Client: Which surface of the target does this binder cover?

Consultant: A helical patch and its neighbouring loops on a metalloprotease from Kribbella. The binder is a nanobody. Every structure and binding outcome here is computed, with predicted interfaces standing in for measurements.

Client: The target sequence is: MIVTVTRSGGFAGLTKHGELDTSDQPDTDRLEDAVRALGAKDLGSGRPQPDRYVYRLVVRDAHDADATQHTVAEQDVDATTAWLLDRILS

The starting nanobody is: DVQLVESGGGLVQPGGSLRLSCAASGFTFSDYPMGWFRQAPGKEREFIGAIGPGGSYTYYAVSEKGRFTISRDNSKNTLYLQMNSLRPEDTAVYYCAAAKYALPLSSEEAYDYWGQGTLVTVSS

A model of the two together, with the target as the first chain:
Amino acid sequence: MIVTVTRSGGFAGLTKHGELDTSDQPDTDRLEDAVRALGAKDLGSGRPQPDRYVYRLVVRDAHDADATQHTVAEQDVDATTAWLLDRILS
Amino acid sequence: DVQLVESGGGLVQPGGSLRLSCAASGFTFSDYPMGWFRQAPGKEREFIGAIGPGGSYTYYAVSEKGRFTISRDNSKNTLYLQMNSLRPEDTAVYYCAAAKYALPLSSEEAYDYWGQGTLVTVSS
């Protein structure tokens, strides 16, 4: 899987980007399990709050494949989603 | 065995600053999201903020945004809380915690390991 994360919003309006190919990682199964769990979670409305970040995750099986998209507002991030976001943005 | 030990609490005047530390041992600190909570006398424990394992994710309670900064140093297994512009209502016991469960990081139920707390008193 190719996972792209964009963090946007916040007070300064700056964006941050990260990308990770799960197949290139030693922990492929953990990463793919965390990505798959996004589709089963209640991520909230994805509605941005003033001065807070919004995270957009775009998941593809290949660079040219159709994308699955997830949007999570900063306040709705759980522990496993936080781990995944940090892994991709770090 | 897992240990989280808060330090740096004490008496500070209104408008002052204080930096709390949380020393972690007995687990792989760099794998865990961490949170800060506090409990004022006679109140329920409240969420202050959380930080992801690599430090790229941060989230702050609305009331604390702009005054408090969470950081971590994974090479020292230490979590920090920088508190600025302190007010008497910030008087509380401050706790660090390590998140394990797939629950919102503002929820106490997301956290498996807790420190015993450090007292902060903001008074003239």
């Amino acid at each position: 899987m190719i996972v792209t994360v964009t963090r946007s919003g916040g007070f300064a309006g700056l964006t941050k980007h990260g990308e990770l190919d799960t197949s290139d990682q030693p922990d492929t199964d953990r990463l793919e399990d965390a990505v798959r769990a996004l589709g089963a979670k209640d991520l909230g409305s994805g509605r941005p709050q003033p001065d807070r970040y919004v995270y957009r995750l775009v998941v593809r099986d290949a660079h040219d494949a159709d994308a699955t998209q997830h949007t999570v507002a900063e306040q709705d991030v759980d522990a496993t989603t936080a781990w995944l976001l940090d892994r991709i943005l770090s | 065995d897992v240990q989280l030990v808060e330090s740096g609490g004490g008496l500070v005047q209104p408008g002052g600053s204080l930096r709390l530390s949380c020393a972690a041992s007995g687990f792989t600190f760099s794998d865990y999201p961490m949170g800060w909570f506090r409990q004022a006398p006679g109140k329920e424990r409240e969420f202050i903020g959380a930080i992801g394992p690599g430090g790229s994710y941060t989230y702050y309670a609305v009331s604390e945004k702009g005054r408090f900064t969470i950081s971590r140093d994974n090479s020292k297994n230490t979590l920090y809380l920088q508190m600025n512009s302190l007010r008497p209502e910030d008087t509380a016991v401050y706790y660090c915690a390590a998140a394990k469960y797939a629950l919102p990081l503002s929820s106490e139920e997301a956290y498996d390991y807790w420190g015993q707390g450090t007292l902060v008193t903001v008074s003239s």

How do they meet?

Consultant: With each chain numbered sequentially, rather than by an antibody scheme, binder residues 54 to 57 in CDR2 make backbone hydrogen bonds to target Asp86. Binder Tyr57 rests against target Tyr55, Val77 and Ala82, while CDR1 and CDR3 meet target Ala79. Each design is made from, and compared with, the best so far, called the template.

Client: Does changing binder proline 33 to phenylalanine, in CDR1, gain or lose affinity?

Consultant: It gains predicted affinity and becomes the template. Pro33 touches target Ala79, whereas Phe33 lies against Ala82 and Trp83 on the target helix, which an aromatic ring probably reaches more easily. Other contacts shift too: binder Ser56 picks up target Leu89, and binder Pro53 eases away from Trp83.

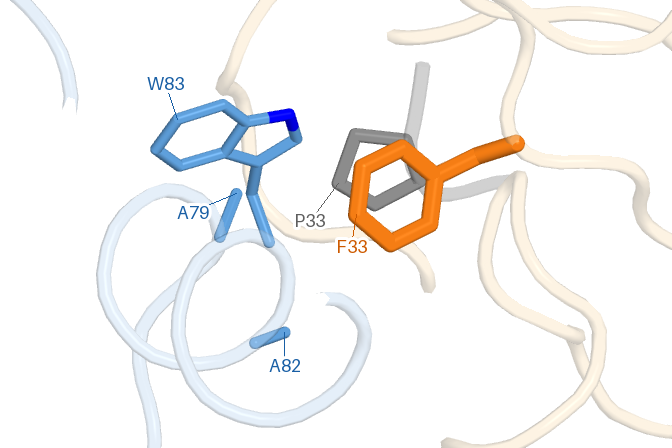
Proline 33 to phenylalanine, with the old side chain gray, the new one orange, and target Ala79, Ala82 and Trp83 blue. These views use one predicted model apiece and draw its polar contacts as dashes; some don't hold up in repeat predictions, and the text doesn't count them.

Client: In the model, does alanine 110 to glycine, in CDR3, tighten or loosen the complex?

Consultant: Neither; the modelled complex is about as tight, and the template stays. Neither residue keeps a steady contact with the target, so the methyl group appears dispensable.

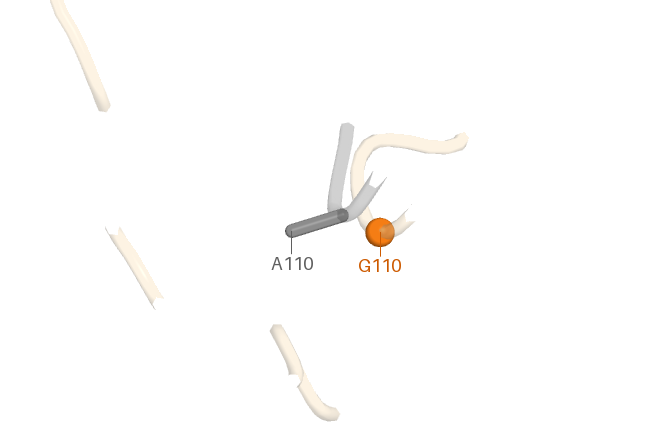
Alanine 110 to glycine, with no target residue near enough to draw.

Client: Does tyrosine 57 to isoleucine, in CDR2, favour binding or disfavour it?

Consultant: It strongly disfavours predicted binding. In the template, Tyr57 nestles among target Tyr55, Val77, Ala82, Leu85 and Asp86. With isoleucine, the binder cannot be placed reliably. Presumably a shorter, branched side chain cannot cover this largely nonpolar patch as a ring does.

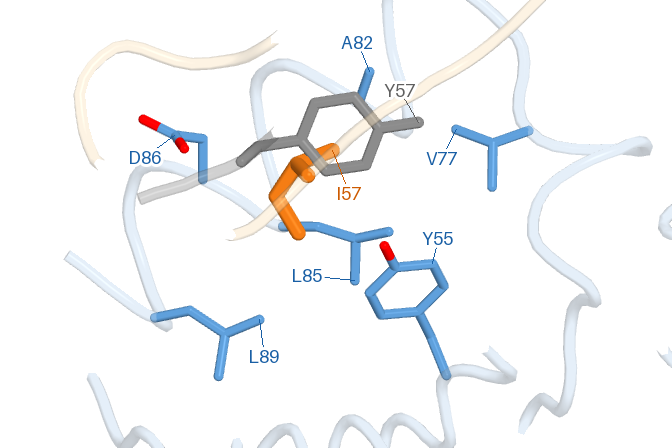
Tyrosine 57 to isoleucine, beside target Tyr55, Val77, Ala82, Leu85, Asp86 and Leu89.

Client: Might serine 56 to tyrosine, also in CDR2, be expected to bind more poorly?

Consultant: Yes, far poorer binding is expected. Ser56 hydrogen-bonds to target Ser90 and the backbone of target Leu89, while its own backbone holds Asp86. The tyrosine design has no dependable bound arrangement, which suggests too little room for a ring at this end of the helix.

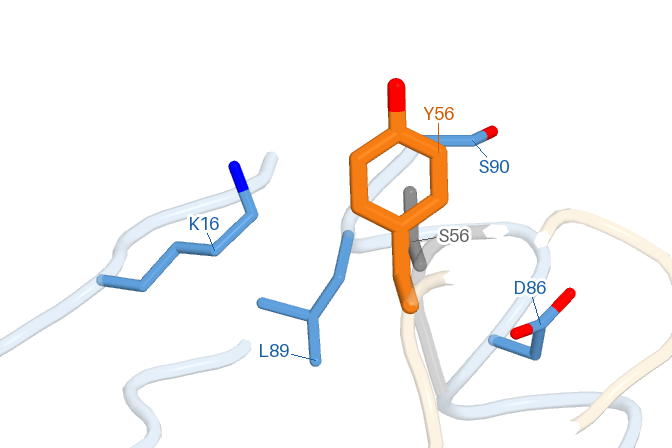
Serine 56 to tyrosine, beside target Lys16, Asp86, Leu89 and Ser90.

Client: Is affinity gained or lost with binder tyrosine 57 to serine?

Consultant: Much predicted affinity is lost. No trustworthy complex emerges, so the new contacts are unknown. Serine keeps a hydroxyl but lacks the ring that covers target Val77, Ala82 and Leu85, and that missing surface is the likely cost.

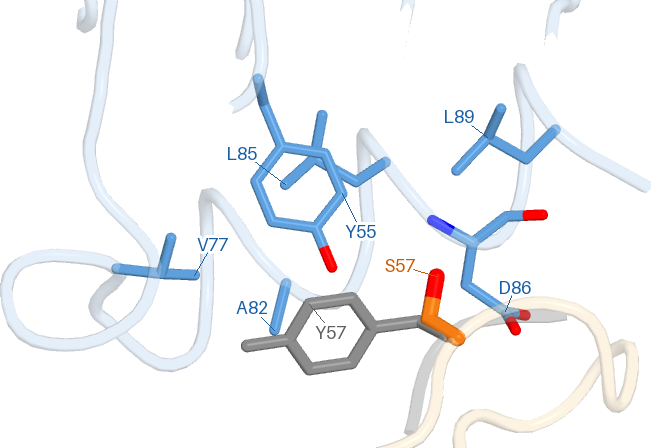
Tyrosine 57 to serine, overlaid on the template's pose near target Tyr55, Val77, Ala82 and Leu85.

Client: Does binder serine 56 to asparagine tighten or loosen the modelled complex?

Consultant: It tightens it in the model, so Asn56 joins Phe33 in the template. The bond to target Ser90 goes, but the amide hydrogen-bonds to the backbones of target Asp86 and Leu89, and the residue's own backbone now bonds to target Lys16 as well as Asp86. Binder Val62 also meets target Arg52. The benefit could come from the new bonds or from a backbone shape that asparagine adopts readily.

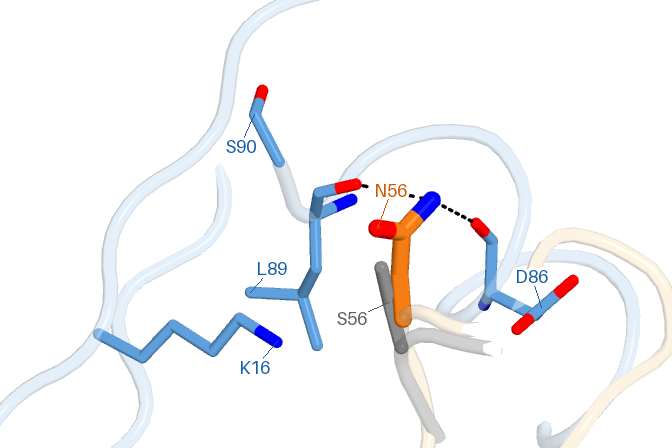
Serine 56 to asparagine, with target Lys16, Asp86, Leu89 and Ser90.

Client: Is binding favoured or disfavoured by glycine 54 to phenylalanine, in CDR2?

Consultant: Favoured, the prediction says, and Phe54 is carried forward. Glycine offers only a backbone bond to target Asp86. Phenylalanine keeps it and lays a ring against target Trp83, Asp86 and Arg87. Covering more of the helix probably outweighs two lost contacts, binder Pro53 with Asp86 and binder Val62 with target Arg52.

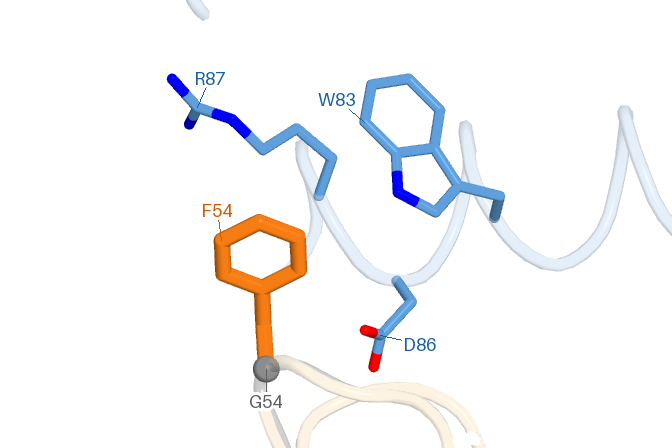
Glycine 54 to phenylalanine, beside target Trp83, Asp86 and Arg87.

Client: Should we expect poorer binding from glycine 55 to asparagine, next along the binder loop?

Consultant: Yes, the expected binding is far poorer. Gly55 bonds to target Asp86 through its backbone, and with asparagine the model finds no convincing placement. The turn may need glycine's flexibility, or simply the space it leaves.

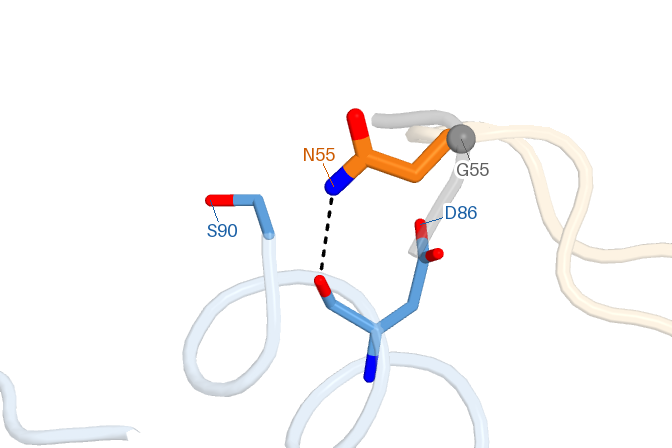
Glycine 55 to asparagine, beside target Asp86 and Ser90.

Client: Does returning binder phenylalanine 33 to proline gain or lose affinity in this template?

Consultant: It loses a great deal of predicted affinity. Proline touches target Ala79 and Trp83 but gives up Ala82. Binder Phe54 also loses Trp83, and binder Asn56 loses its bonds to target Lys16 and Leu89. New contacts from binder Asp31 and Pro53 evidently do not compensate. I infer that residue 33 influences how CDR2 sits.

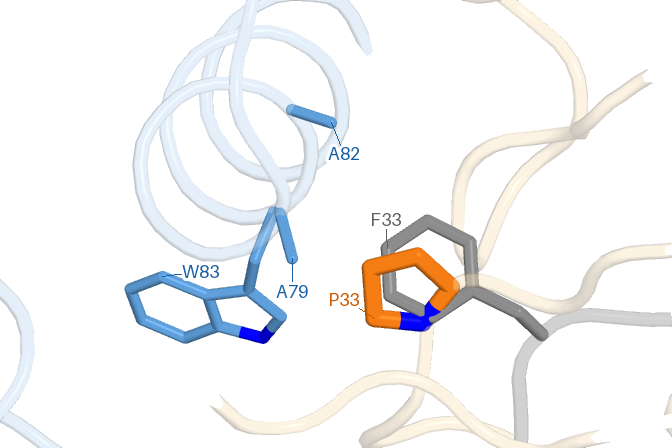
Phenylalanine 33 to proline, with target Ala79, Ala82 and Trp83.

Client: Is the modelled complex tighter or looser with binder asparagine 56 to glycine?

Consultant: Neither; predicted binding is about the same, and Asn56 stays. The side-chain contacts with target Asp86 and Leu89 vanish, but the backbone bonds to target Lys16 and Asp86 remain, and binder Tyr59 gains target Arg52. Backbone geometry may therefore matter more than the amide, since glycine and asparagine both suit turns that other residues find awkward.

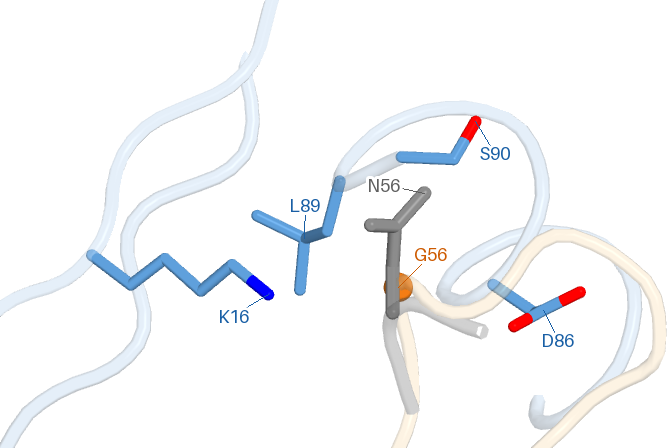
Asparagine 56 to glycine, beside target Lys16, Asp86, Leu89 and Ser90.

Client: Does binder tyrosine 57 to tryptophan favour or disfavour binding?

Consultant: Neither, it seems from the prediction, so Tyr57 stays. Tryptophan covers the same patch, keeps the backbone bond to target Asp86 and adds a hydrogen bond to target Tyr55. That brings no clear advantage, suggesting that a broad aromatic face is the main requirement.

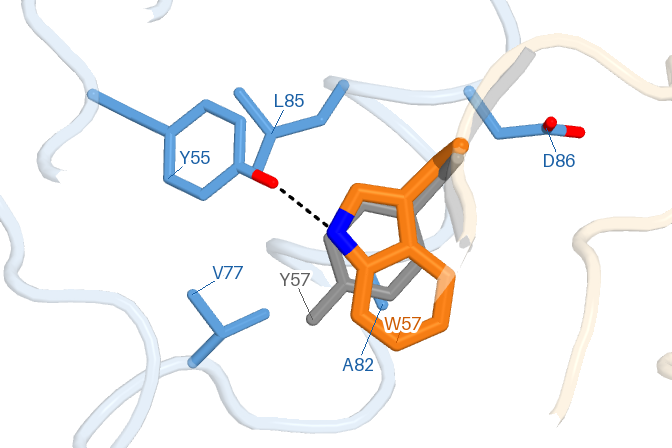
Tyrosine 57 to tryptophan, among target Tyr55, Val77, Ala82, Leu85 and Asp86.

Client: Might the design with binder phenylalanine 33 to leucine bind more poorly?

Consultant: Yes, poorer binding is expected. Phe33 reaches target Ala82 and Trp83, while leucine makes no lasting contact with the target. It is hydrophobic too, but apparently too short or the wrong shape to span the gap.

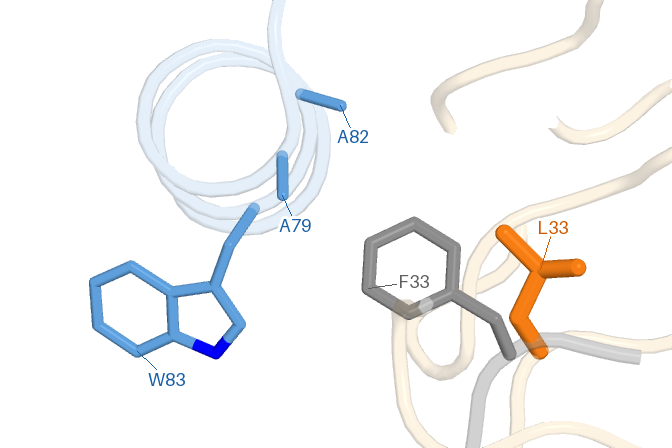
Phenylalanine 33 to leucine, with target Ala79, Ala82 and Trp83.

Client: Does binder glycine 55 to tyrosine lose or gain affinity?

Consultant: It loses predicted affinity heavily. The tyrosine keeps the backbone bond to target Asp86, hydrogen-bonds to target Arg7 and leans on target Lys16, Asp86 and Leu89, but the binder sits in a different pose. Together with the asparagine result, this suggests that a side chain here disrupts the original fit.

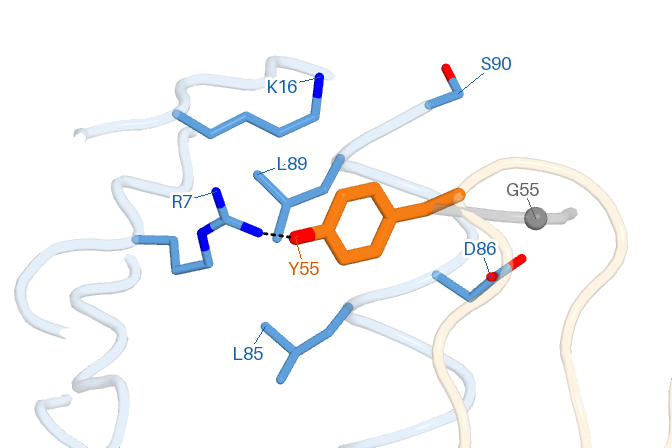
Glycine 55 to tyrosine, with target Arg7, Lys16, Leu85, Asp86, Leu89 and Ser90.

Client: In the model, does glycine 52 to leucine, in CDR2, tighten or loosen the complex?

Consultant: It greatly loosens the modelled complex. Binder Gly52 only grazes target Asp86, yet the leucine design cannot be positioned with confidence. A bulky side chain may crowd the loop or distort its shape around Asp86.

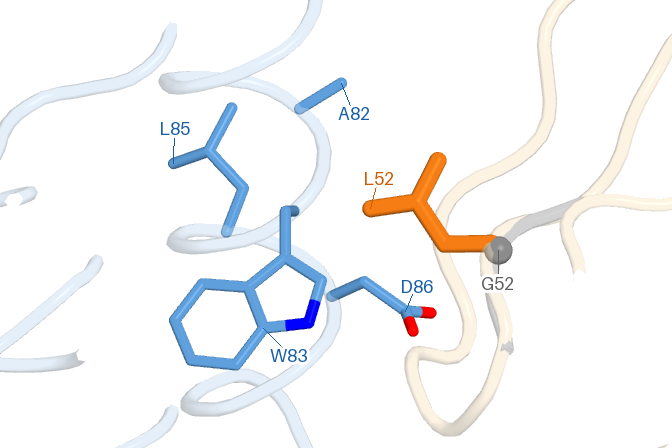
Glycine 52 to leucine, overlaid on the template's pose near target Ala82, Trp83, Leu85 and Asp86.

Client: Does proline 53 to tryptophan, in the same loop, favour binding or disfavour it?

Consultant: It disfavours predicted binding. Pro53 just brushes target Trp83 and Asp86. Tryptophan presses against both and adds a backbone bond to Asp86, but binder Phe33 loses its hold on target Ala82 and Trp83. The two rings may compete for one stretch of helix, and losing proline's rigidity may also cost something.

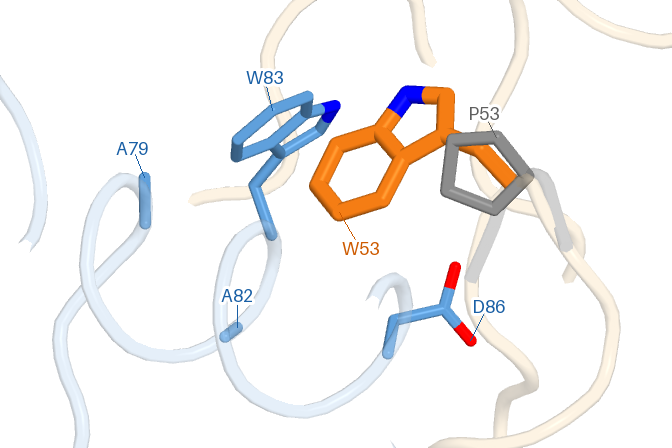
Proline 53 to tryptophan, beside target Ala79, Ala82, Trp83 and Asp86.

Client: Would binder phenylalanine 33 to tyrosine be expected to weaken binding?

Consultant: No; predicted binding is similar, and Phe33 stays. Tyrosine trades the packing against target Ala82 and Trp83 for a hydrogen bond to the Trp83 backbone, while binder Tyr59 and Val62 gain target Arg52. Either aromatic residue seems able to reach the helix, though they engage it differently.

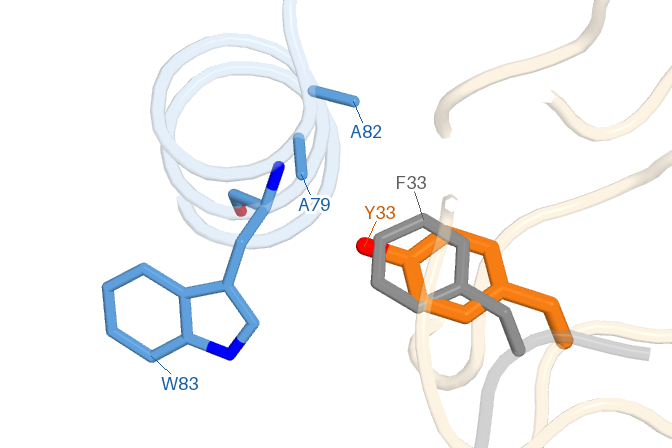
Phenylalanine 33 to tyrosine, with target Ala79, Ala82 and Trp83.

Client: Is affinity lost or gained with binder proline 53 to glutamine?

Consultant: A large loss is predicted. Glutamine replaces proline's light touch with a backbone bond to target Asp86, and binder Tyr59 and Val62 gain target Arg52, so the contacts do not explain it. Since tryptophan also fares worse here, proline may help by holding the loop in shape.

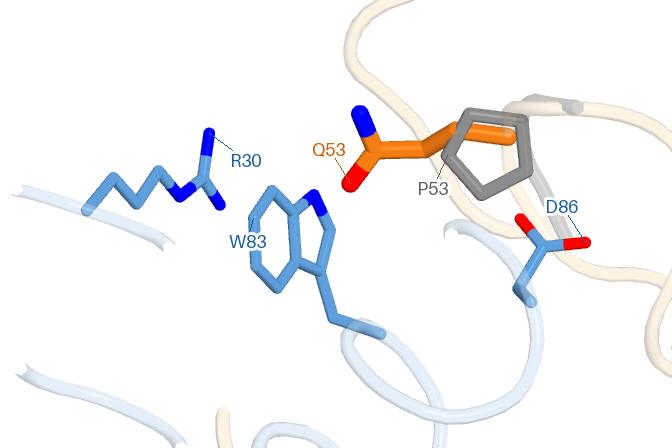
Proline 53 to glutamine, with target Arg30, Trp83 and Asp86.

Client: Which design ranks best overall?

Consultant: The one combining proline 33 to phenylalanine, serine 56 to asparagine and glycine 54 to phenylalanine. Its predicted binding is far better than the starting nanobody's, although confidence in the modelled interface is moderate.

Its sequence is: DVQLVESGGGLVQPGGSLRLSCAASGFTFSDYFMGWFRQAPGKEREFIGAIGPFGNYTYYAVSEKGRFTISRDNSKNTLYLQMNSLRPEDTAVYYCAAAKYALPLSSEEAYDYWGQGTLVTVSS

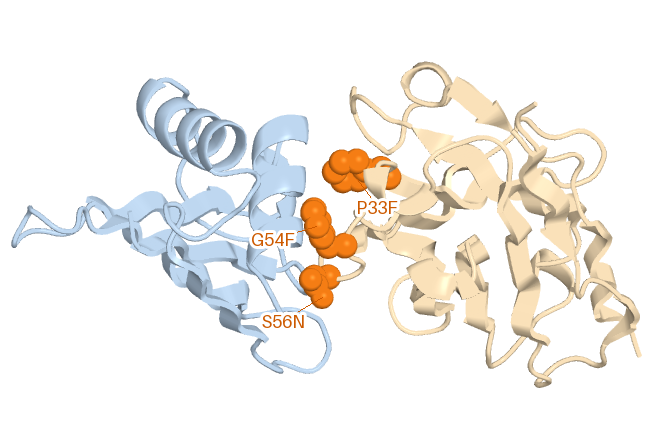
The whole final complex, with the target pale blue, the binder pale orange and the substituted side chains Phe33, Phe54 and Asn56 as orange spheres.

Client: So what does this target want from a binder?

Consultant: The predictions favour a CDR2 loop whose backbone, from 54 to 57, hydrogen-bonds to target Asp86, with aromatic side chains around it. That means tyrosine or tryptophan at binder 57 for the patch of target Tyr55, Val77, Ala82 and Leu85, phenylalanine at binder 54 against target Trp83 and Arg87, and phenylalanine or tyrosine at binder 33 to reach Trp83.

They also favour binder residues that appear to shape the loop: Gly52, Pro53, Gly55, and asparagine or glycine at 56. They argue against smaller, nonaromatic residues at 33 or 57, a bulky ring at 56, and replacing Gly52, Pro53 or Gly55, even where the substitution adds contacts.